# Reading the interface between a minibinder and SarZ

How does a small protein grip a surface that is largely polar? The site on the HTH-type transcriptional regulator SarZ from Anaerocolumna mixes serines, threonines, glutamines and lysines with a few hydrophobic side chains, spread over helices, loops and strands. A binder must bury some of this surface while compensating the polar groups for the water they lose.

Target sequence: MEYENNNVIPEQIESWYNQWILVERLYTEFAKRYDLTSSALFVLRAIFEHSSGCTQRSICEALFYPKQTVSSIIQGLINKNIAGKKQSKEDKRNYDIYLTEKGYKFTLDMINALKKAETEAFESIKPKDMEDFTRINETLTKAIRVSMYID

Starting binder, 92 residues: MSALEQLQSLLRQVQAWDGEDAEELEELFDEYDDLSNRHFYGDAAPNPTEEDKAVWEQITNRLIRKYFRFMKKKGLIDDEEYDDDENFFFGQ

Here is the predicted structure of the unmutated complex.
């Protein structure tokens, strides 16, 4: 006999996957407005939000991207004069990634538009519901980490 | 080995990559990042010649396109977001 004919869990998992995919597509469409892939948008945001010491490694760690993807995106940004790369003075084995003046203005404009849209979306939901969602989402993430044996 | 010889050697390896060997692709990127830093971005980098820059640009374009084509073939990135014939990252 099937386990109690209660199949709500598989549907909940599928719905969670579908929302995850939908959110990714929303960011892809947003990034297209700026002639970017979503990956390039997130790399730019990571560079913008680091006040100092932004490296390819730190970007890879923050985004969970392969180093080849990050290297490729950064080189593309450099070729378009949006970003630059220079050897770190604190540790000459490291190279710092920074935004050019052009890149900073472009990224700030994009980030402000993104934050505005995200803020409006979150404000449309009752504060109590968002508090519950945040708590439940954190709880689910911890449960998944445990069930997948991930530290 | 001169910078030009190092760059030409890497270009030949990138051109010869079979499209399937993921470990070799990773090694090519590691060498690419190392040569880029040593010859173009480091404080002690020599002034590159125009020929050095031209070979390096060829490596850059070929390696990045091969990488994203490989990732697309593996289903690891969105086909609609990447176009093999364009400068994929910026659409221009």
């Amino acid at each position: 006999m099937e386990y109690e004919n209660n199949n709500v869990i598989p549907e909940q998992i599928e719905s969670w996957y579908n929302q995850w995919i939908l959110v990714e597509r929303l960011y892809t469409e947003f990034a297209k407005r700026y002639d970017l892939t979503s990956s390039a948008l997130f790399v730019l945001r990571a560079i913008f939000e680091h006040s100092s010491g932004c490296t390819q490694r730190s970007i890879c760690e923050a985004l969970f991207y392969p180093k080849q993807t990050v290297s490729s995106i950064i080189q593309g940004l450099i070729n378009k004069n949006i970003a630059g790369k220079k050897q770190s003075k604190e540790d000459k084995r490291n190279y710092d990634i920074y935004l050019t003046e052009k890149g900073y203005k472009f990224t700030l404009d994009m980030i402000n538009a993104l934050k505005k849209a995200e803020t409006e979306a979150f404000e449309s939901i009752k504060p109590k519901d968002m508090e519950d969602f945040t708590r439940i989402n954190e709880t689910l993430t911890k449960a998944i980490r445990v069930s997948m044996y991930i530290d | 080995m001169s910078a030009l010889e190092q760059l030409q050697s890497l270009l030949r390896q990138v051109q010869a990559w079979d499209g399937e060997d993921a470990e070799e692709l990773e090694e090519l990127f590691d060498e690419y990042d190392d040569l880029s830093n040593r010859h173009f971005y480091g404080d002690a980098a020599p002034n590159p010649t125009e020929e050095d820059k031209a070979v390096w640009e060829q490596i850059t374009n070929r390696l990045i396109r091969k990488y994203f084509r490989f990732m697309k073939k593996k289903g690891l990135i969105d086909d609609e977001e990447y176009d093999d014939d364009e400068n994929f990252f910026f659409g221009q």

All structures and outcomes here are model predictions, and experiments might show something different. Each variant is made from the running best and compared with it. Substitutions always refer to the binder.

## Variant 1

Tyr67, in binder helix 3, packs against the target's Gln68 and Thr69 and hydrogen-bonds to that threonine. What does Tyr67Glu do?

Prediction: The variant is predicted to bind much more weakly, and no reliable pose emerges. Glutamate can accept hydrogen bonds, but it probably cannot replace the ring's packing, and its charge is costly to bury.

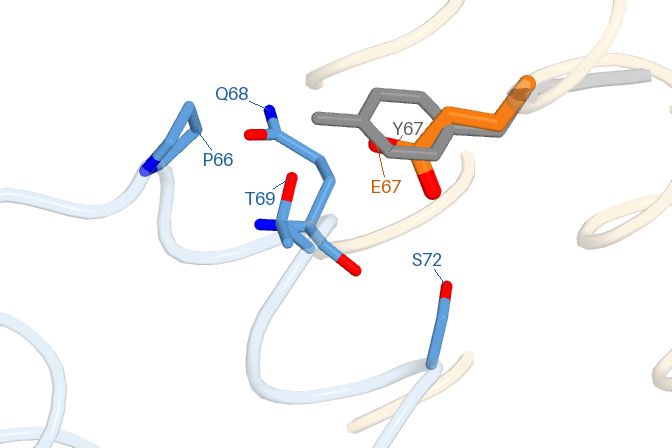
Tyr67Glu overlaid on the earlier pose near target Gln68 and Thr69, with the old side chain gray, the new one orange and target residues blue. Throughout, dashed lines are the polar contacts of just the one model drawn; a bond that most other predictions lack is treated as absent in the text.

## Variant 2

Gly42, in a binder loop, only grazes the target's Gln87 and Tyr95. How does Gly42Glu fare?

Prediction: Computed affinity is about the same. Glu42 makes a backbone-to-backbone hydrogen bond with target Lys85, packs against Lys86 and hydrogen-bonds to Tyr98. Other links disappear, including the salt bridge from binder Glu26 to target Lys67, so gains and losses may cancel.

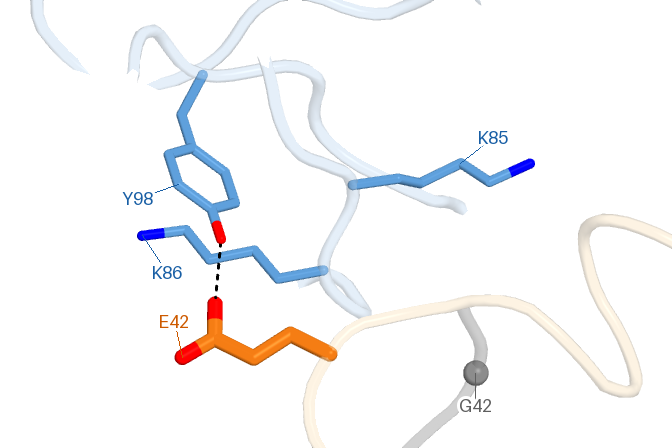
Gly42Glu near target Lys85, Lys86 and Tyr98, with the old binder overlaid on the new pose.

## Variant 3

Phe29, in helix 2, rests against the target's Gln68 and Ser71. What follows from Phe29Ile?

Prediction: The substitution is expected to reduce affinity sharply, and the binder cannot be placed with confidence. Isoleucine is also hydrophobic, so the reach and flat face of the ring probably matter.

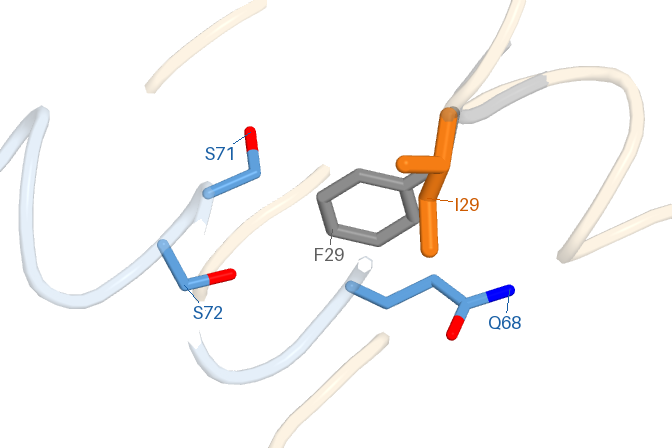
Phe29Ile overlaid on the earlier pose near target Gln68, Ser71 and Ser72.

## Variant 4

Phe68, in helix 3, packs against the target's Ser72. What is the effect of Phe68Arg?

Prediction: It is computed to be strongly unfavorable. Arg68 finds no lasting partner, and binder Glu81 loses contacts with target Thr28, Thr37 and Ser38. The ring may support the binder's own helix packing in a way that a flexible, charged chain cannot.

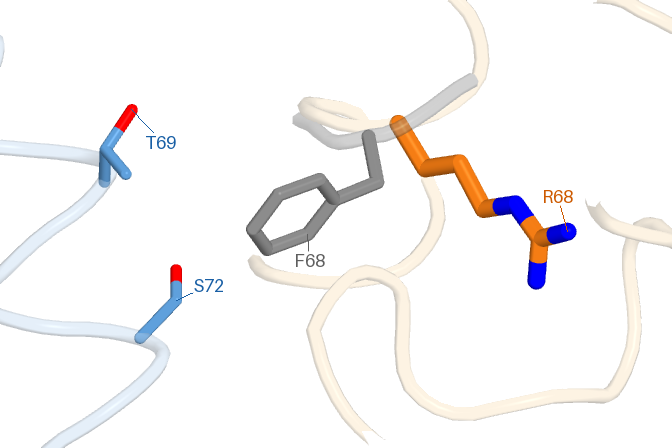
Phe68Arg beside target Thr69 and Ser72.

## Variant 5

Binder Phe29 lies against target Gln68 and Ser71. Glu81, in helix 4, packs against target Thr28 and Thr37 and hydrogen-bonds to Ser38. What happens with Phe29Asn + Glu81Thr?

Prediction: Much weaker binding is predicted, with no dependable pose. Losing the ring at 29 could suffice, as Variant 3 suggests, but the two effects cannot be separated.

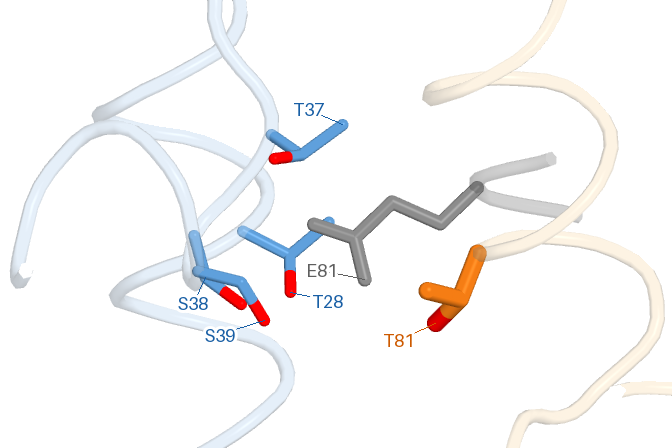
Glu81Thr near target Thr28, Thr37, Ser38 and Ser39.

## Variant 6

Binder Tyr67 contacts target Gln68 and Thr69, while Gln92, at the binder's C-terminus, has no steady partner. How does Tyr67Leu + Gln92Arg compare?

Prediction: The pair is expected to reduce affinity greatly, and the pose is uncertain. Leucine lacks both ring and hydroxyl, making it the likelier cause, although Arg92 may contribute.

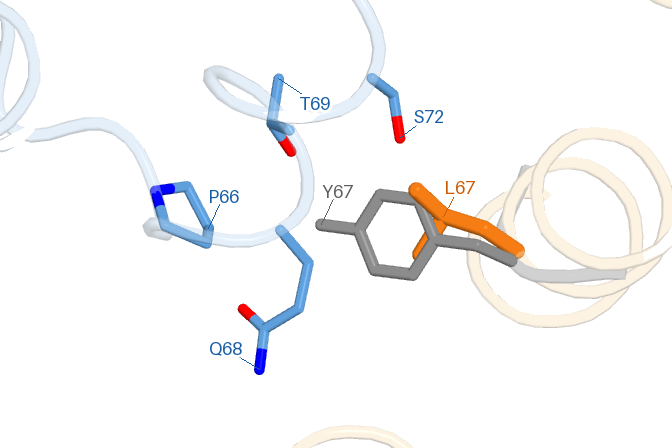
Tyr67Leu overlaid on the earlier pose near target Gln68 and Thr69.

## Variant 7

Phe89, in helix 4, packs against the target's Ser72 and Ile73. What does Phe89Val do?

Prediction: This variant is predicted to bind more tightly and becomes the running best. Val89 packs against target Ile73 and Gly76, and its backbone hydrogen-bonds to that of Thr37. Binder Phe88 gains contacts with target Thr37 and Ser72, and binder Glu80 forms a salt bridge with target Arg25. The smaller side chain may let helix 4 settle differently.

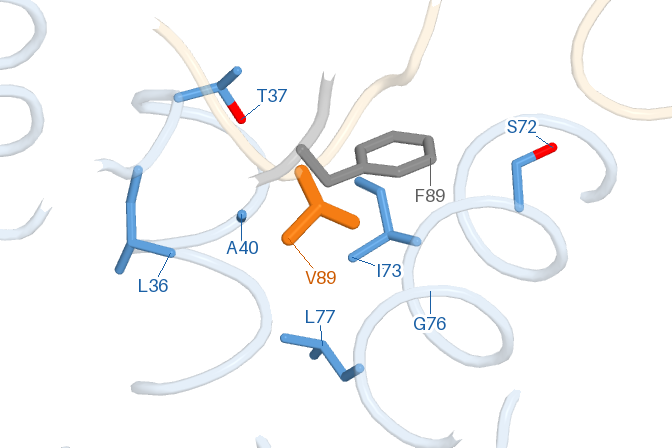
Phe89Val among target Thr37, Ser72, Ile73 and Gly76.

## Variant 8

Binder Phe88 now packs against target Thr69, Ser72 and Ile73, and Val89 against Ile73 and Gly76. Both bond through their backbones to target Thr37. What comes of Phe88Val + Val89Ala?

Prediction: The combination is computed to be highly unfavorable and yields no trustworthy pose. Shrinking both neighbors probably leaves too little nonpolar surface to cover this patch, though neither change is tested alone.

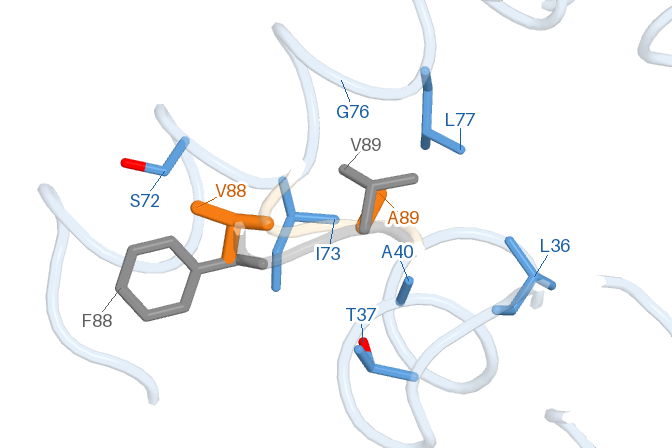
Phe88Val + Val89Ala near target Thr37, Ser72, Ile73 and Gly76.

## Variant 9

Asp85, in helix 4, makes no steady contact with the target. How does Asp85Tyr fare?

Prediction: It is expected to enhance affinity, and the running best now carries Phe89Val + Asp85Tyr. Tyr85 packs against target Thr37 and hydrogen-bonds to Ser39, while binder Glu80 trades target Arg25 for Lys32. Tyrosine plausibly suits these small polar residues because it offers both a broad surface and a hydroxyl.

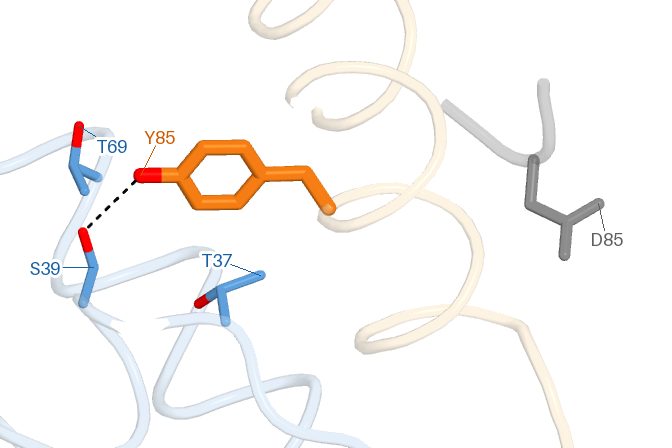
Asp85Tyr near target Thr37, Ser39 and Thr69, with the old binder overlaid on the new pose.

## Variant 10

Asn37, in helix 2, hydrogen-bonds to target Lys85 and meets Tyr95 through packing and a backbone hydrogen bond. What does Asn37Asp change?

Prediction: Little change in affinity is predicted. Asp37 forms a salt bridge with target Lys85 and keeps the Tyr95 contacts. The added attraction may be offset by the cost of taking water from a charged group.

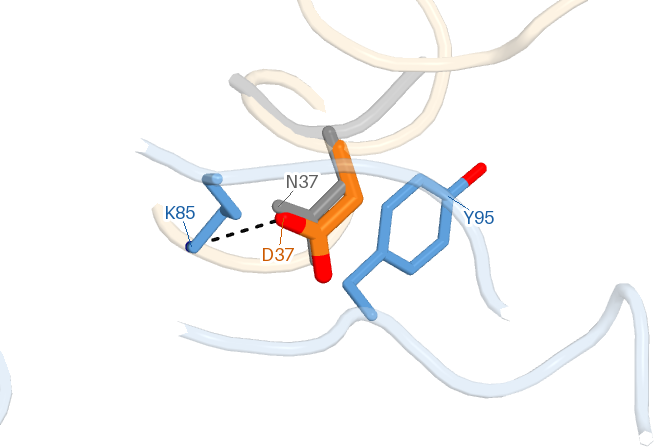
Asn37Asp beside target Lys85 and Tyr95.

## Variant 11

Binder Tyr85 engages target Thr37 and Ser39. What follows from Tyr85Pro?

Prediction: The variant is predicted to bind far more weakly. Pro85 has no steady partner, the pose shifts, and helix 3 loses packing against target Ser72 and Gln75. Besides removing the tyrosine's contacts, proline probably distorts helix 4, since it has no backbone NH to donate.

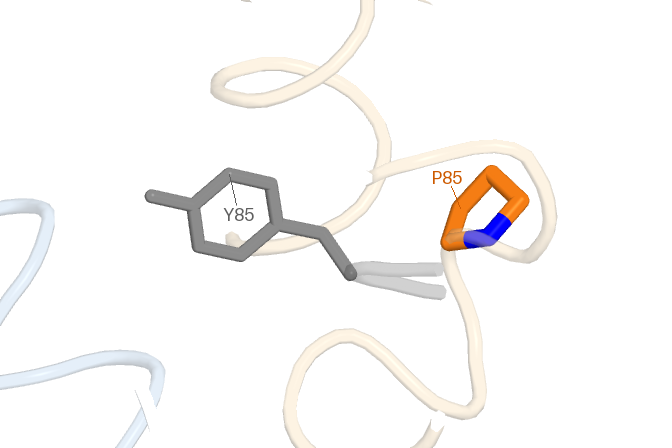
Tyr85Pro with the old binder overlaid on the new pose and no target residue near enough to draw.

## Variant 12

Tyr41, in helix 2, packs against target Lys85 and Tyr95, and binder Tyr67 contacts target Gln68 and Thr69. What is the effect of Tyr41Phe + Tyr67Leu?

Prediction: The pair is computed to be unfavorable. Phe41 preserves the packing, but Leu67 touches only target Gln68, and binder Tyr85 loses its bond to target Ser39. The lost Thr69 contacts point toward position 67, without proving it responsible.

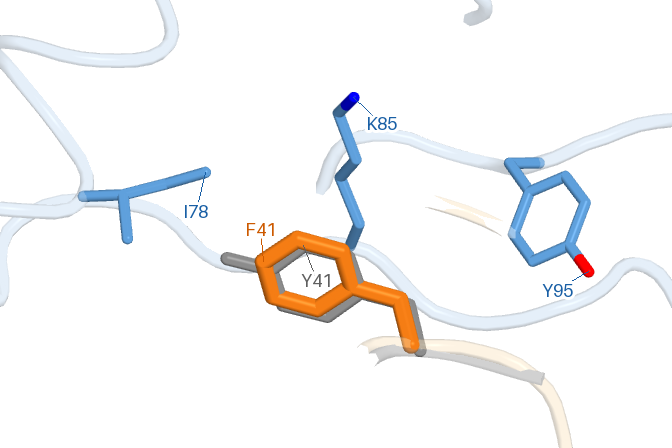
Tyr41Phe beside target Ile78, Lys85 and Tyr95.

## Variant 13

Binder Tyr41 lies against target Lys85 and Tyr95, and binder Phe68 against target Ser72. How does Tyr41Phe + Phe68Glu compare?

Prediction: These substitutions are expected to reduce affinity. Phe41 keeps its partners and adds target Ile78. Glu68 makes no steady contact, and binder Val89 loses target Gly76 and Asn79. As with arginine, a charge seems a poor replacement for the ring at 68, though Phe41 could share the blame.

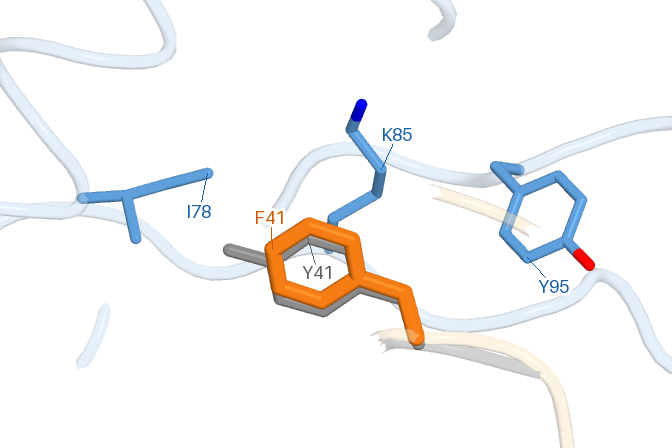
Tyr41Phe, here accompanying Phe68Glu, near target Ile78, Lys85 and Tyr95.

## Variant 14

With binder Tyr41 still packed against target Lys85 and Tyr95, what does Tyr41His do?

Prediction: Computed affinity is essentially unchanged, so Tyr41 stays. His41 retains both contacts and also touches target Ile78, suggesting that a smaller ring can serve here.

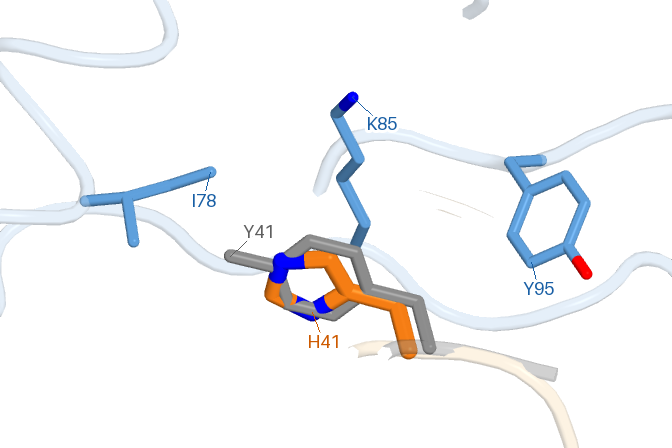
Tyr41His near target Ile78, Lys85 and Tyr95.

## Variant 15

Asn87, in helix 4, only brushes target Lys80. Binder Val89 now packs against target Gly76 and makes a backbone hydrogen bond to Asn79. What happens with Asn87His + Val89Phe?

Prediction: Tighter binding is predicted, and both substitutions enter the running best. Phe89 covers target Ser72, Ile73 and Gly76, while His87 just skims Asp35. Binder Tyr41 gains a hydrogen bond to target Gln75 and packing against Ile78.

Neither substitution can be credited alone. Because valine was favored over phenylalanine in Variant 7, the preferred size at 89 may depend on neighbors such as Tyr85 and His87.

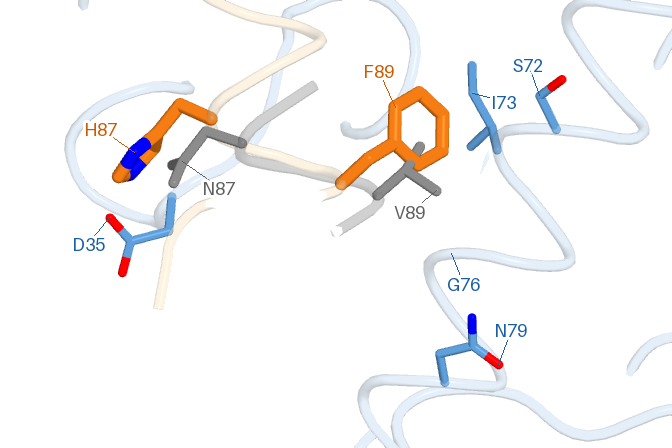
Asn87His + Val89Phe near target Asp35, Ser72, Ile73 and Gly76.

## Variant 16

Thr60, in helix 3, lightly touches target Gln75 and Asn79, and binder His87 skims target Asp35. How does Thr60Ser + His87Lys fare?

Prediction: The pair is computed to be roughly neutral. Ser60 still grazes target Gln75, Lys87 has no steady partner, and binder Tyr41 loses its Gln75 hydrogen bond. Both substituted positions appear peripheral.

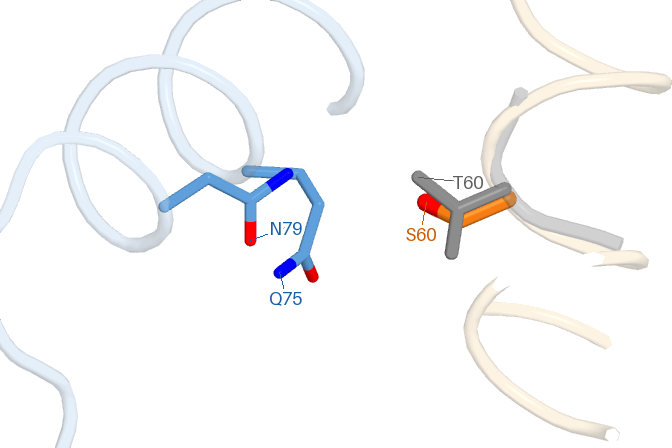
Thr60Ser near target Gln75 and Asn79.

## Variant 17

Asp43, in a loop, packs against target Gln87 and hydrogen-bonds to it through the backbone. What does Asp43Ser do?

Prediction: No clear change in affinity is expected. Ser43 keeps the backbone bond and exchanges packing for another hydrogen bond to target Gln87, so the charge seems dispensable.

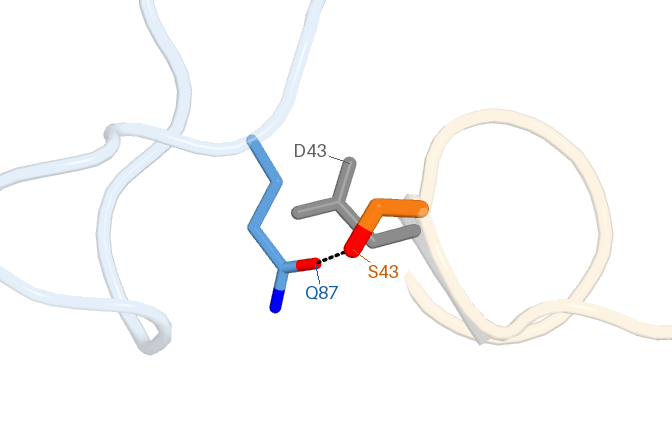
Asp43Ser beside target Gln87.

## Variant 18

In helix 3, Trp56 makes only glancing contact with target Gln75, and Glu57 has no steady partner. What comes of Trp56Phe + Glu57Asn?

Prediction: The variant is predicted to bind about as tightly as the running best, which is retained. Phe56 packs against target Gln75 and Asn57 remains unengaged. The closer packing evidently adds little.

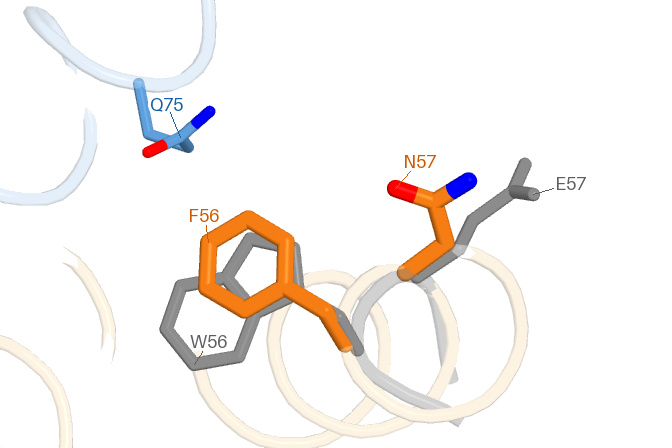
Trp56Phe + Glu57Asn near target Gln75.

## The overall best design

Variant 15 is the overall best, with a confidently modelled interface, and is predicted to bind much more tightly than the start. With position 89 back to phenylalanine, its net change is Asp85Tyr + Asn87His.

Final sequence: MSALEQLQSLLRQVQAWDGEDAEELEELFDEYDDLSNRHFYGDAAPNPTEEDKAVWEQITNRLIRKYFRFMKKKGLIDDEEYDDYEHFFFGQ

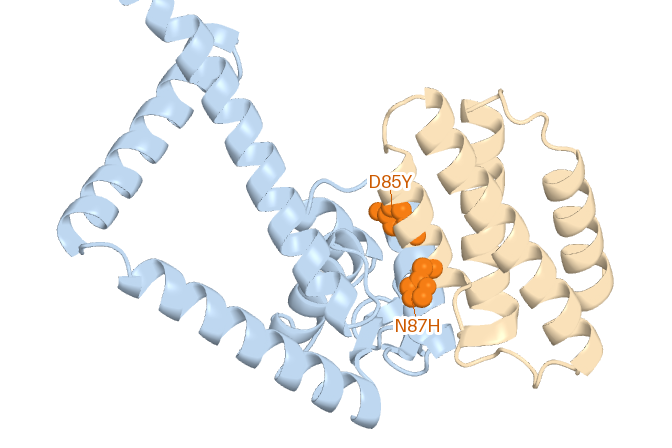
The whole final complex, with the target pale blue, the binder pale orange and side chains that differ from the start as orange spheres.

## What this target wants

The predictions favor aromatic side chains along the target helix running from Lys67 to Lys80. Binder Phe29 covers target Gln68 and Ser71, Tyr67 packs and hydrogen-bonds at target Thr69, and Phe68 meets target Ser72.

In helix 4, they favor tyrosine at 85, against target Thr37 and Ser39, and hydrophobic bulk at 88 and 89. In the final model, binder Phe88 packs among target Leu36, Ala40, Ile73, Gly76, Leu77 and Lys80. Position 89 takes valine or phenylalanine, apparently depending on context.

The edges look more permissive. Binder position 37 accepts asparagine or aspartate, 41 accepts tyrosine or histidine, and the changes tried at 42, 43, 56, 57 and 60 make little predicted difference. The models argue against removing the rings at 29 and 67, placing a charge at 68, putting proline at 85, or shrinking 88 and 89 together.